Designing a Minibinder for the Chromophore Lyase CpcT/CpeT

How can a small helical protein grip a surface built largely of loops, where charged groups lie beside aromatic rings and exposed backbone? Burying a polar group costs it its water, so a binder must supply hydrogen bonds as well as cover the nonpolar patches. That was the problem posed by this site on the chromophore lyase CpcT/CpeT from Prochlorococcus.

Target sequence: MDYSEETTAKSFAKIFSGHFTNKQQANKYPKDFAHINIFVRPLEFKLFDSLSFYSEQSYDHSPWSPYRQAVQKINIKKGLIILETYNLKNHKRVAGAGFNLELINYINRDDLIPRFGCEMHFIEPKKGHYRGSLRPGKTCFINREGQETYLLSKVEINKKKWVSIDEGYDVQTDKKVWGSENGPYEFLRVEE

Starting binder, 63 residues: SMKEIKKTAKFLKDKVDSTKSNTIFFGLRINSSPDNKDHAKEAKELYKIYKPAYEFWKKLAGL

Structure prediction before any mutation:
């Protein structure tokens, strides 16, 4: 990784890391949005020769039972920021590591299973503002109760907010079958 | 101290607001359609957590 790529990766990591919640949105529109917390914690170079992160998402009041956990590794190609995603074999052992940071020490390389086809691509259209989407091609598959779907995911992140839409589409019909019902989730960074 | 009283009041209000909002969100989704039974199952499980939690925090906050 050259100096320019290292600088790009470090700048992205600063914005991508943290604690985010849609508390205001969920309190104002409880019929439309669940109250969720996102935690992204830097792993630095502990697992890879590039910057990586542990991430988890949980409903508020249930922080020890996240419904989504991942490890993500930065790879930069020609200015494009690519997050390569890994599932965790022993995800329960590290559930809550987003706020109980000692649990991060139990994450090791042997627990990681690559989730091919689900890479997120980020660009920086304005300094400190990142726009991400899944790689093109409908390549990130999620089986949901016997129904095969592909994920479309879009996110915008800056120092103040994380705005995202996740939607699943039937691979046969291209019809939406799960995901955001009432517009994007709007998370604000919680100062730590 | 007054500072500690205000911190406690904010904590209680946040717990009431959060558990109320998720009680409403999941409560609206506890009835399934034939095409979406998994959402209803998840919502029922989470509602069983949030409804009593909301009632607890509301009572503790004097509401």
């Amino acid at each position: 990784m050259d100096y320019s790529e290292e600088t790009t990766a470090k700048s992205f990591a600063k914005i991508f890391s943290g604690h985010f919640t849609n508390k205001q949105q969920a309190n104002k529109y409880p019929k439309d949005f669940a109250h969720i917390n996102i935690f992204v914690r830097p792993l630095e170079f502990k697992l890879f020769d590039s910057l990586s992160f542990y991430s988890e998402q949980s409903y508020d009041h249930s922080p020890w039972s996240p419904y989504r956990q991942a490890v993500q590794k930065i790879n930069i190609k020609k200015g494009l920021i690519i997050l390569e995603t890994y599932n965790l074999k022993n995800h329960k052992r590290v559930a809550g590591a987003g706020f109980n940071l000692e649990l991060i020490n139990y994450i090791n390389r042997d627990d990681l299973i690559p989730r091919f086809g689900c890479e997120m691509h980020f660009i920086e259209p304005k300094k400190g503002h990142y726009r991400g989407s899944l790689r093109p091609g409908k390549t990130c598959f999620i089986n949901r109760e016997g129904q095969e779907t592909y994920l479309l995911s879009k996110v915008e992140i800056n120092k103040k907010k994380w705005v995202s839409i996740d939607e699943g589409y039937d691979v046969q019909t291209d019809k939406k079958v799960w995901g955001s019902e009432n517009g994007p989730y709007e998370f604000l960074r919680v100062e730590e | 101290s007054m500072k500690e009283i205000k911190k406690t009041a904010k904590f209680l209000k946040d717990k009431v607001d959060s558990t109320k909002s998720n009680t409403i969100f999941f409560g609206l989704r506890i009835n399934s359609s034939p095409d979406n039974k998994d959402h209803a199952k998840e919502a029922k499980e989470l509602y069983k957590i949030y409804k009593p939690a909301y009632e607890f925090w509301k009572k503790l906050a004097g509401l």

Nothing here was measured: the structures, and every effect on binding, came from a model's predictions of the interface. Each mutant was built on the best design so far, the template, and compared with it.

1. S18N/D38K/I49W underperformed by a wide margin in silico, and the model could not place it reliably. Binder Ser18 had hydrogen-bonded to target His35 and Asp60, binder Asp38 had sat near the like charge of target Glu145, and binder Ile49 had grazed target Ser62. Lysine should suit a neighboring glutamate, but any benefit could not be separated from the other replacements.

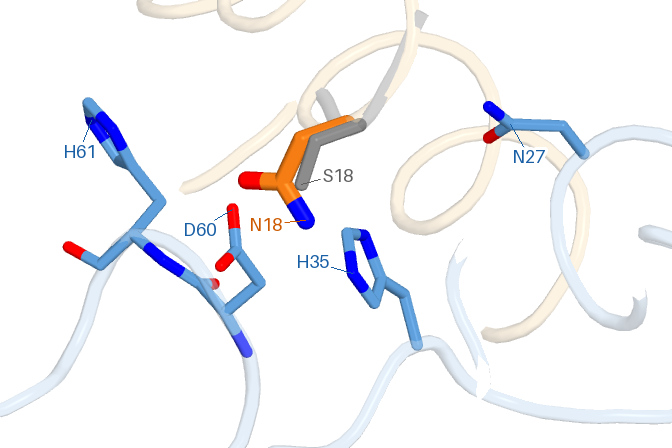
Overlay of S18N near target His35 and Asp60, with the old side chain gray, the new one orange and target residues blue. Throughout, dashed lines are the polar contacts of just the one model drawn; only those that persist from model to model count as bonds in the text.

2. L28N/D38E/Y50R also underperformed severely, with no dependable binding geometry. Binder Leu28 had rested on target Lys31, while binder Tyr50 had covered target Asp60 and His61 and hydrogen-bonded to the Asp60 backbone and Ser62. Giving up two packing side chains while keeping an acid near target Glu145 may have been too costly.

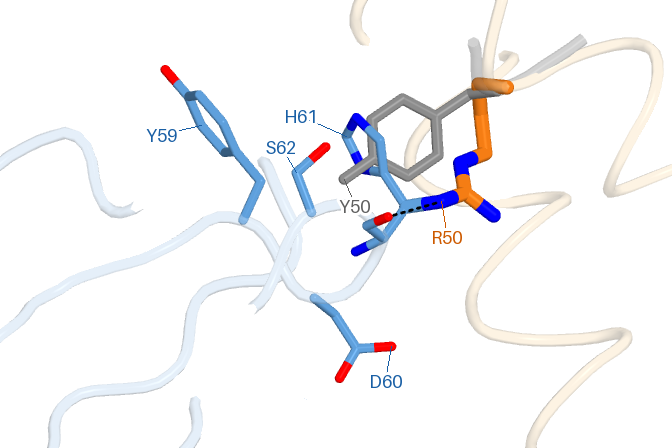
Y50R beside target Tyr59, Asp60, His61 and Ser62.

3. K15R/W57Y outperformed the starting design in silico and became the template. Binder Lys15 had only brushed target His61, whereas arginine, with its broad guanidinium group, formed a salt bridge to target Asp60. Binder Tyr57 lay against His61 as tryptophan had, and binder Ser21 gained a hydrogen bond to target Asn27. The salt bridge was a plausible cause, though neither replacement was tested alone.

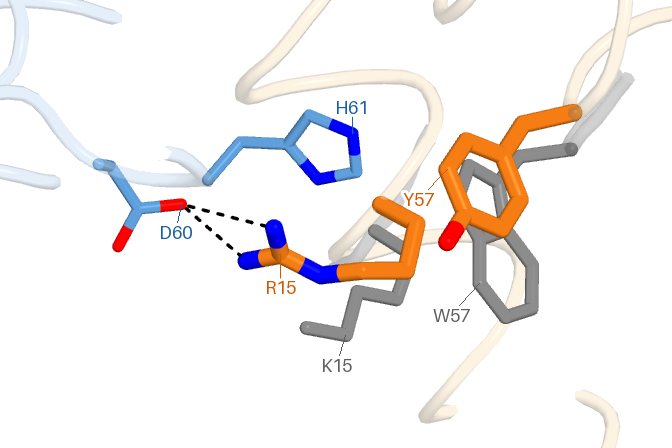
K15R and W57Y with target Asp60 and His61.

4. With F25Q, the binder underperformed heavily. Binder Phe25 had lain across target Asp32, Phe33 and Ala34, with a backbone hydrogen bond to Pro30. Glutamine kept only the Phe33 and Ala34 contacts, and the salt bridge from binder Arg29 to target Glu181 disappeared. A flexible amide was probably a poor substitute for a flat ring on this loop.

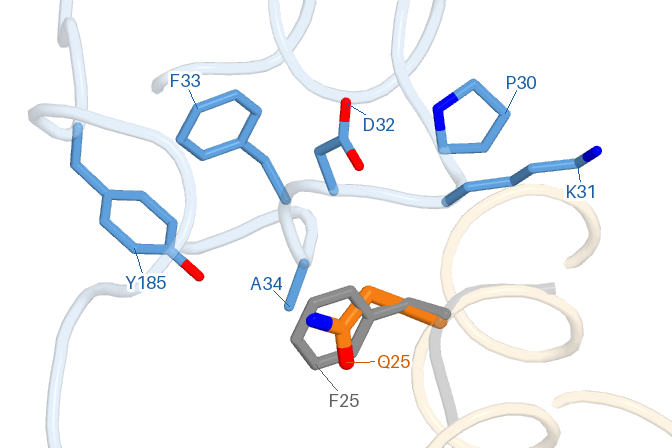
F25Q against target Pro30 through Ala34 and Tyr185.

5. F26I underperformed in silico. Isoleucine still touched target Tyr59, as binder Phe26 had, but the binder docked differently. Hydrophobicity alone was apparently insufficient, and the shape of the ring may have helped set the orientation.

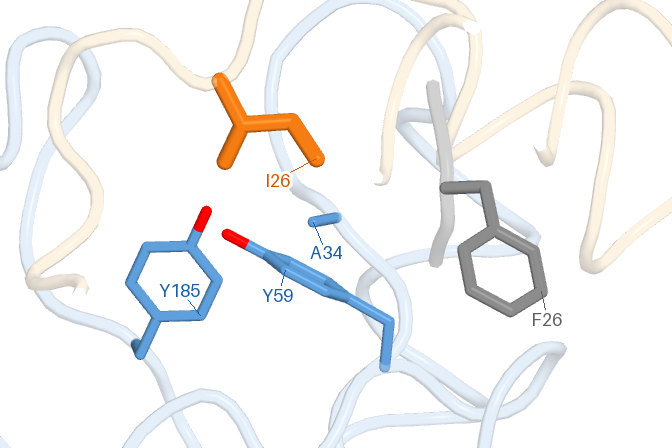
Overlay of F26I near target Ala34, Tyr59 and Tyr185.

6. I49Y likewise underperformed the template. Where binder Ile49 had scarcely reached target Ser62, tyrosine packed on target His61 and hydrogen-bonded to it. However, binder Tyr50 lost its hold on His61 and Ser62, and binder Ser21 its bond to target Asn27. The new contacts seemed to come at the expense of existing ones.

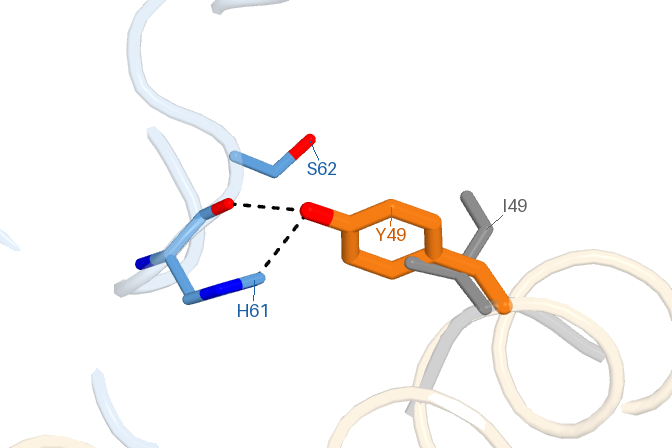
I49Y next to target His61 and Ser62.

7. S21F/F26W/R29Y underperformed drastically, leaving no trustworthy model of the complex. Binder Ser21 had hydrogen-bonded to target Asn27 and the Ala26 backbone, binder Phe26 had met target Tyr59, and binder Arg29 had engaged target Glu181 and the Lys31 backbone. Three bulky rings may have crowded this face while removing polar anchors.

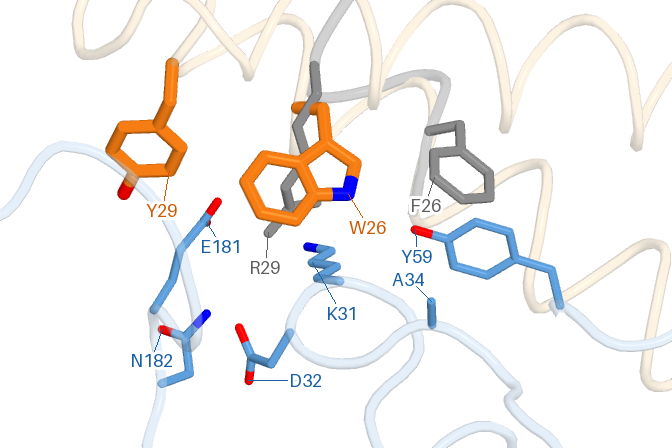
Overlay of R29Y and F26W near target Lys31, Tyr59 and Glu181.

8. H39W performed on a par with the template and was not kept. Binder His39 had leaned on target Trp178, whereas tryptophan only skimmed target Tyr59, Arg144 and Glu181. New links from binder Asp38 to Arg144 and from binder Glu42 to Tyr59 may have offset the lost packing.

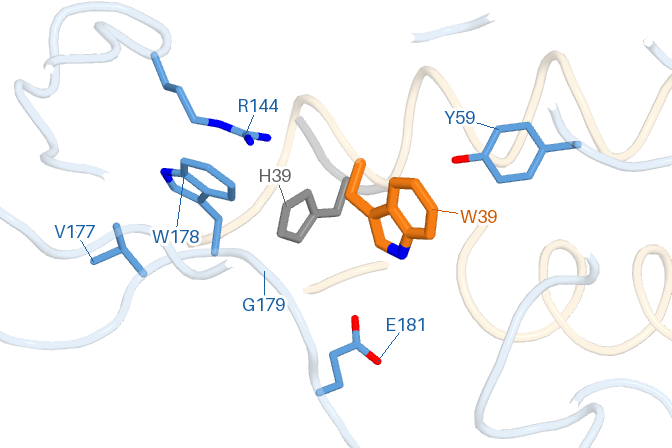
H39W among target Tyr59, Arg144, Trp178 and Glu181.

9. N22D outperformed the template in silico and was carried forward. Binder Asp22 kept asparagine's hydrogen bond to the target His35 backbone and traded packing on His35 for packing and a hydrogen bond with target His61. Binder Phe26 now also reached target Ala34 and His61, and binder His39 met target Tyr59. A carboxylate can accept a hydrogen bond from histidine, which may have encouraged this closer fit.

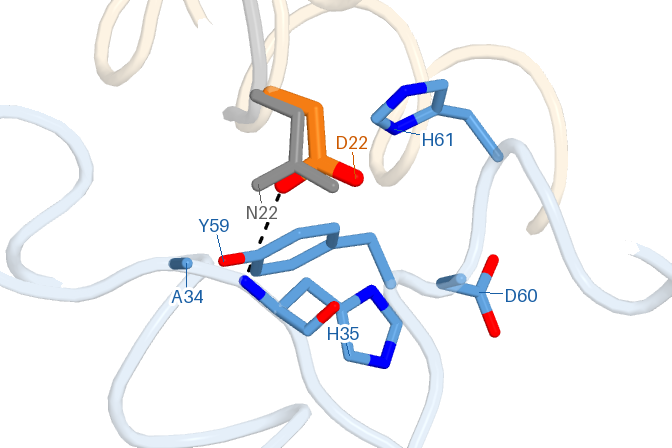
N22D with target His35, Tyr59 and His61.

10. L28K/H39N underperformed sharply. Unlike leucine, binder Lys28 hardly met target Lys31, perhaps because like charges repel. Binder Asn39 made no lasting contact, whereas histidine had engaged target Tyr59 and His61. The salt bridge from binder Arg29 to target Glu181 was also lost, and either replacement could have been responsible.

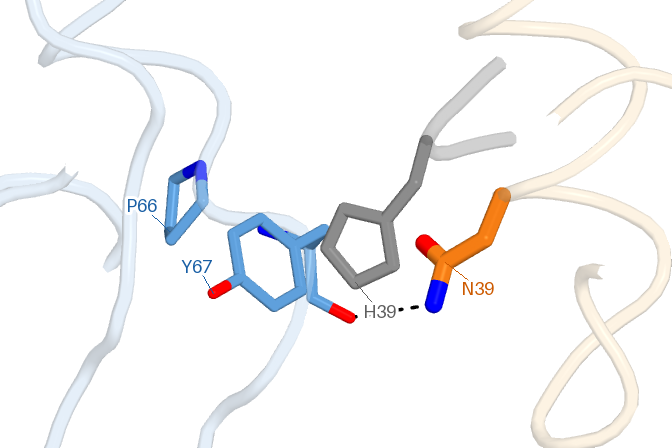
Overlay of H39N near target Pro66 and Tyr67.

11. D14Q/D22N/H39Y outperformed the template in silico and took its place. Binder Gln14 gave up aspartate's salt bridge to target Lys23. The restored binder Asn22 held both target His35 and His61, so the His61 contact did not require a negative charge. Binder Tyr39 packed on target Tyr59, as histidine had, and hydrogen-bonded through backbone to His61. Its larger ring may have steadied this arrangement.

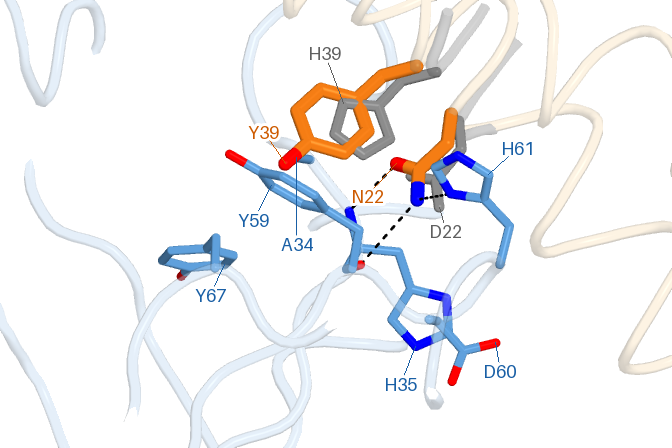
D22N and H39Y with target His35, Tyr59, His61 and Tyr67.

12. For D17L/A43L, the result was marked underperformance, with no credible docking. Binder Asp17 had been at the fringe of target Asn27, while binder Ala43 had sat against target His61. Leucine may not have fitted where a methyl group did, although this pair could not establish that.

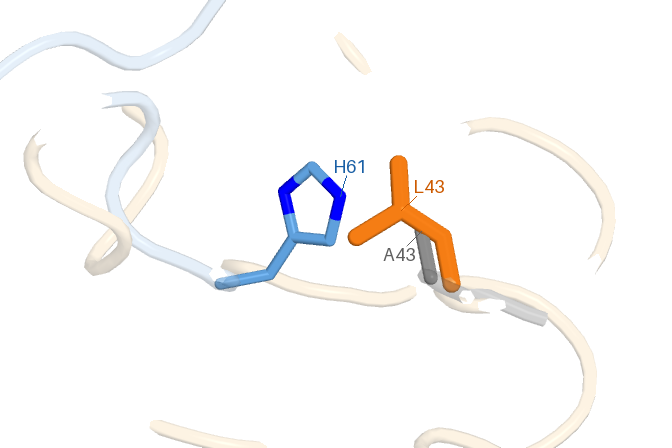
Overlay of A43L beside target His61.

13. The reversion Y39H underperformed greatly in silico. Binder His39 left tyrosine's partners, target Tyr59 and His61, for target Trp178, and the binder shifted. Binder Asn22 lost His61, and binder Phe26 lost target Ala34. This single replacement showed that Tyr39 mattered in this template, probably by holding the orientation that supported those other contacts.

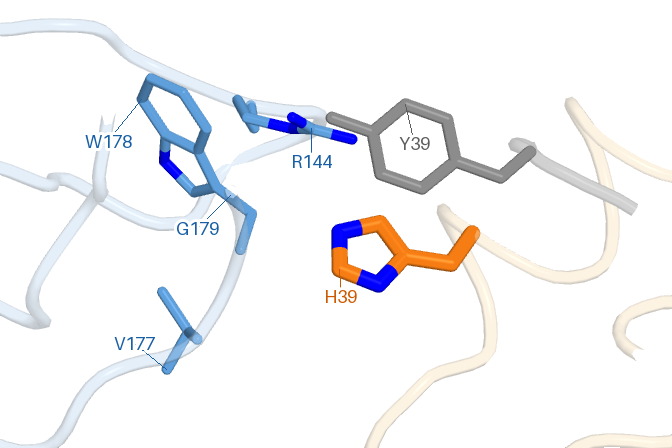
Overlay of Y39H near target Arg144 and Trp178.

14. D35Y underperformed the template. Neither aspartate nor tyrosine at binder position 35 touched the target consistently, so the contacts offered no explanation.

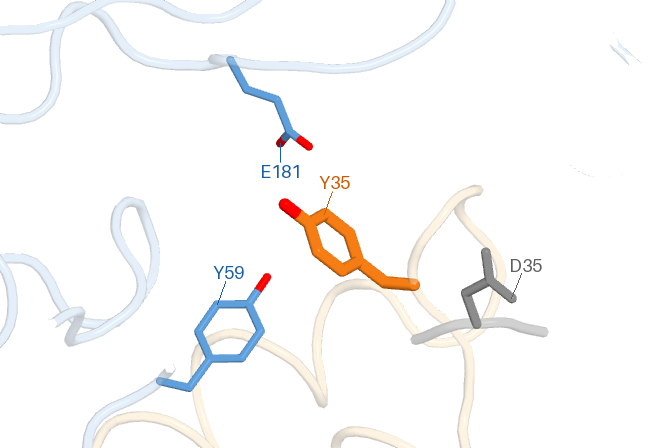
Overlay of D35Y with target Tyr59 and Glu181.

15. Q14D/R15K/Y57W, which restored three starting residues, underperformed by a large margin. Binder Asp14 regained its salt bridge to target Lys23, and binder Trp57 touched target His61, which Tyr57 had ceased to do steadily. But binder Lys15 lacked arginine's bridge to target Asp60, the binder moved, and its Asn22 lost His61. The Asp60 bridge may have been worth more than the recovered contacts.

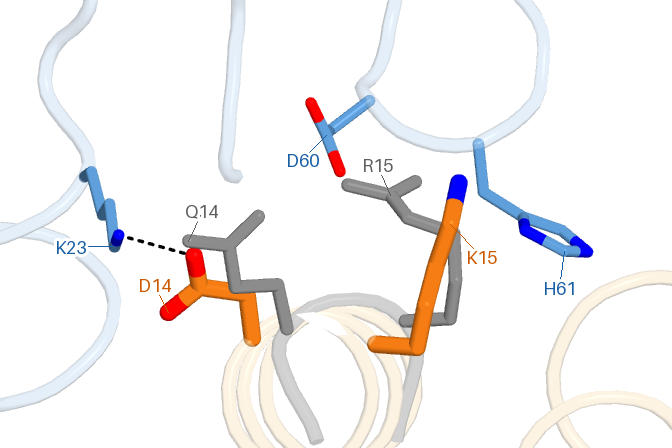
Q14D and R15K with target Lys23, Asp60 and His61.

16. R15F/I24V/F26H underperformed substantially in silico. Binder Phe15 lost the bridge to target Asp60, while binder Val24 kept isoleucine's contacts with target Pro30 and Lys31. Binder His26 abandoned target Ala34, Tyr59 and His61 for Lys31, and the complex rearranged. Positions 15 and 26 were the likelier causes, though neither was isolated here.

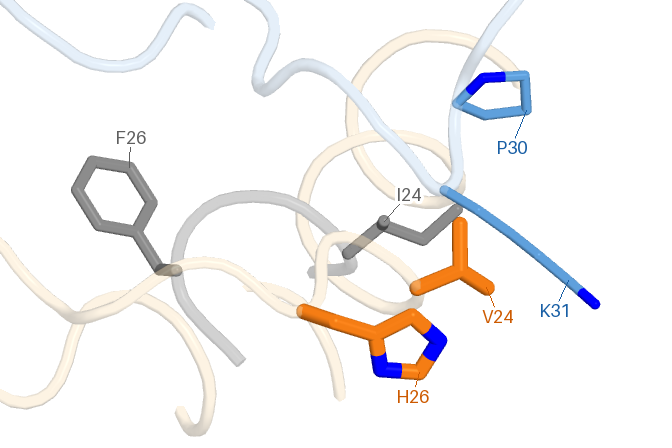
Overlay of F26H and I24V near target Pro30 and Lys31.

The best design overall was mutant 11, which carried D14Q/K15R/H39Y/W57Y relative to the start. It far outperformed the starting binder in silico, and its interface was predicted with confidence.

Final sequence: SMKEIKKTAKFLKQRVDSTKSNTIFFGLRINSSPDNKDYAKEAKELYKIYKPAYEFYKKLAGL

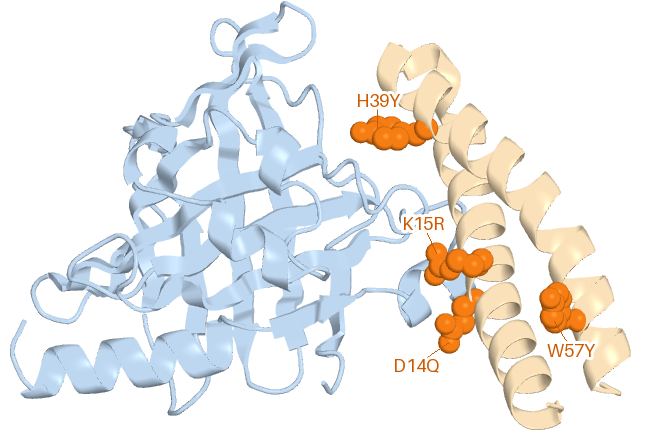
The final complex, with the target pale blue, the binder pale orange and side chains that differ from the start as orange spheres.

What, then, did this target want? The predictions favored a binder that held two neighboring segments at once. Along target Pro30 to Ala34, they favored phenylalanine at binder position 25, flanked by aliphatic side chains at 24 and 28. Around target Tyr59 to Ser62, they favored phenylalanine at 26 and tyrosine at 39, with binder Glu42, Ala43 and Leu46 enclosing target His61.

Polar groups completed the modelled interface: binder Arg15 paired with target Asp60, binder Arg29 with target Glu181, and binder Ser18 bonded to target His35 and Asp60. Binder position 22 suited a short hydrogen-bonding side chain reaching both target histidines, with asparagine doing so when Tyr39 was present.

The predictions argued against glutamine at binder position 25, isoleucine at 26, histidine at 39 in the final design, and tyrosine at 35 or 49. Less certainly, because replacements came together, they discouraged extra bulk at 18, 21 and 43, polar residues at 28, and removal of either arginine.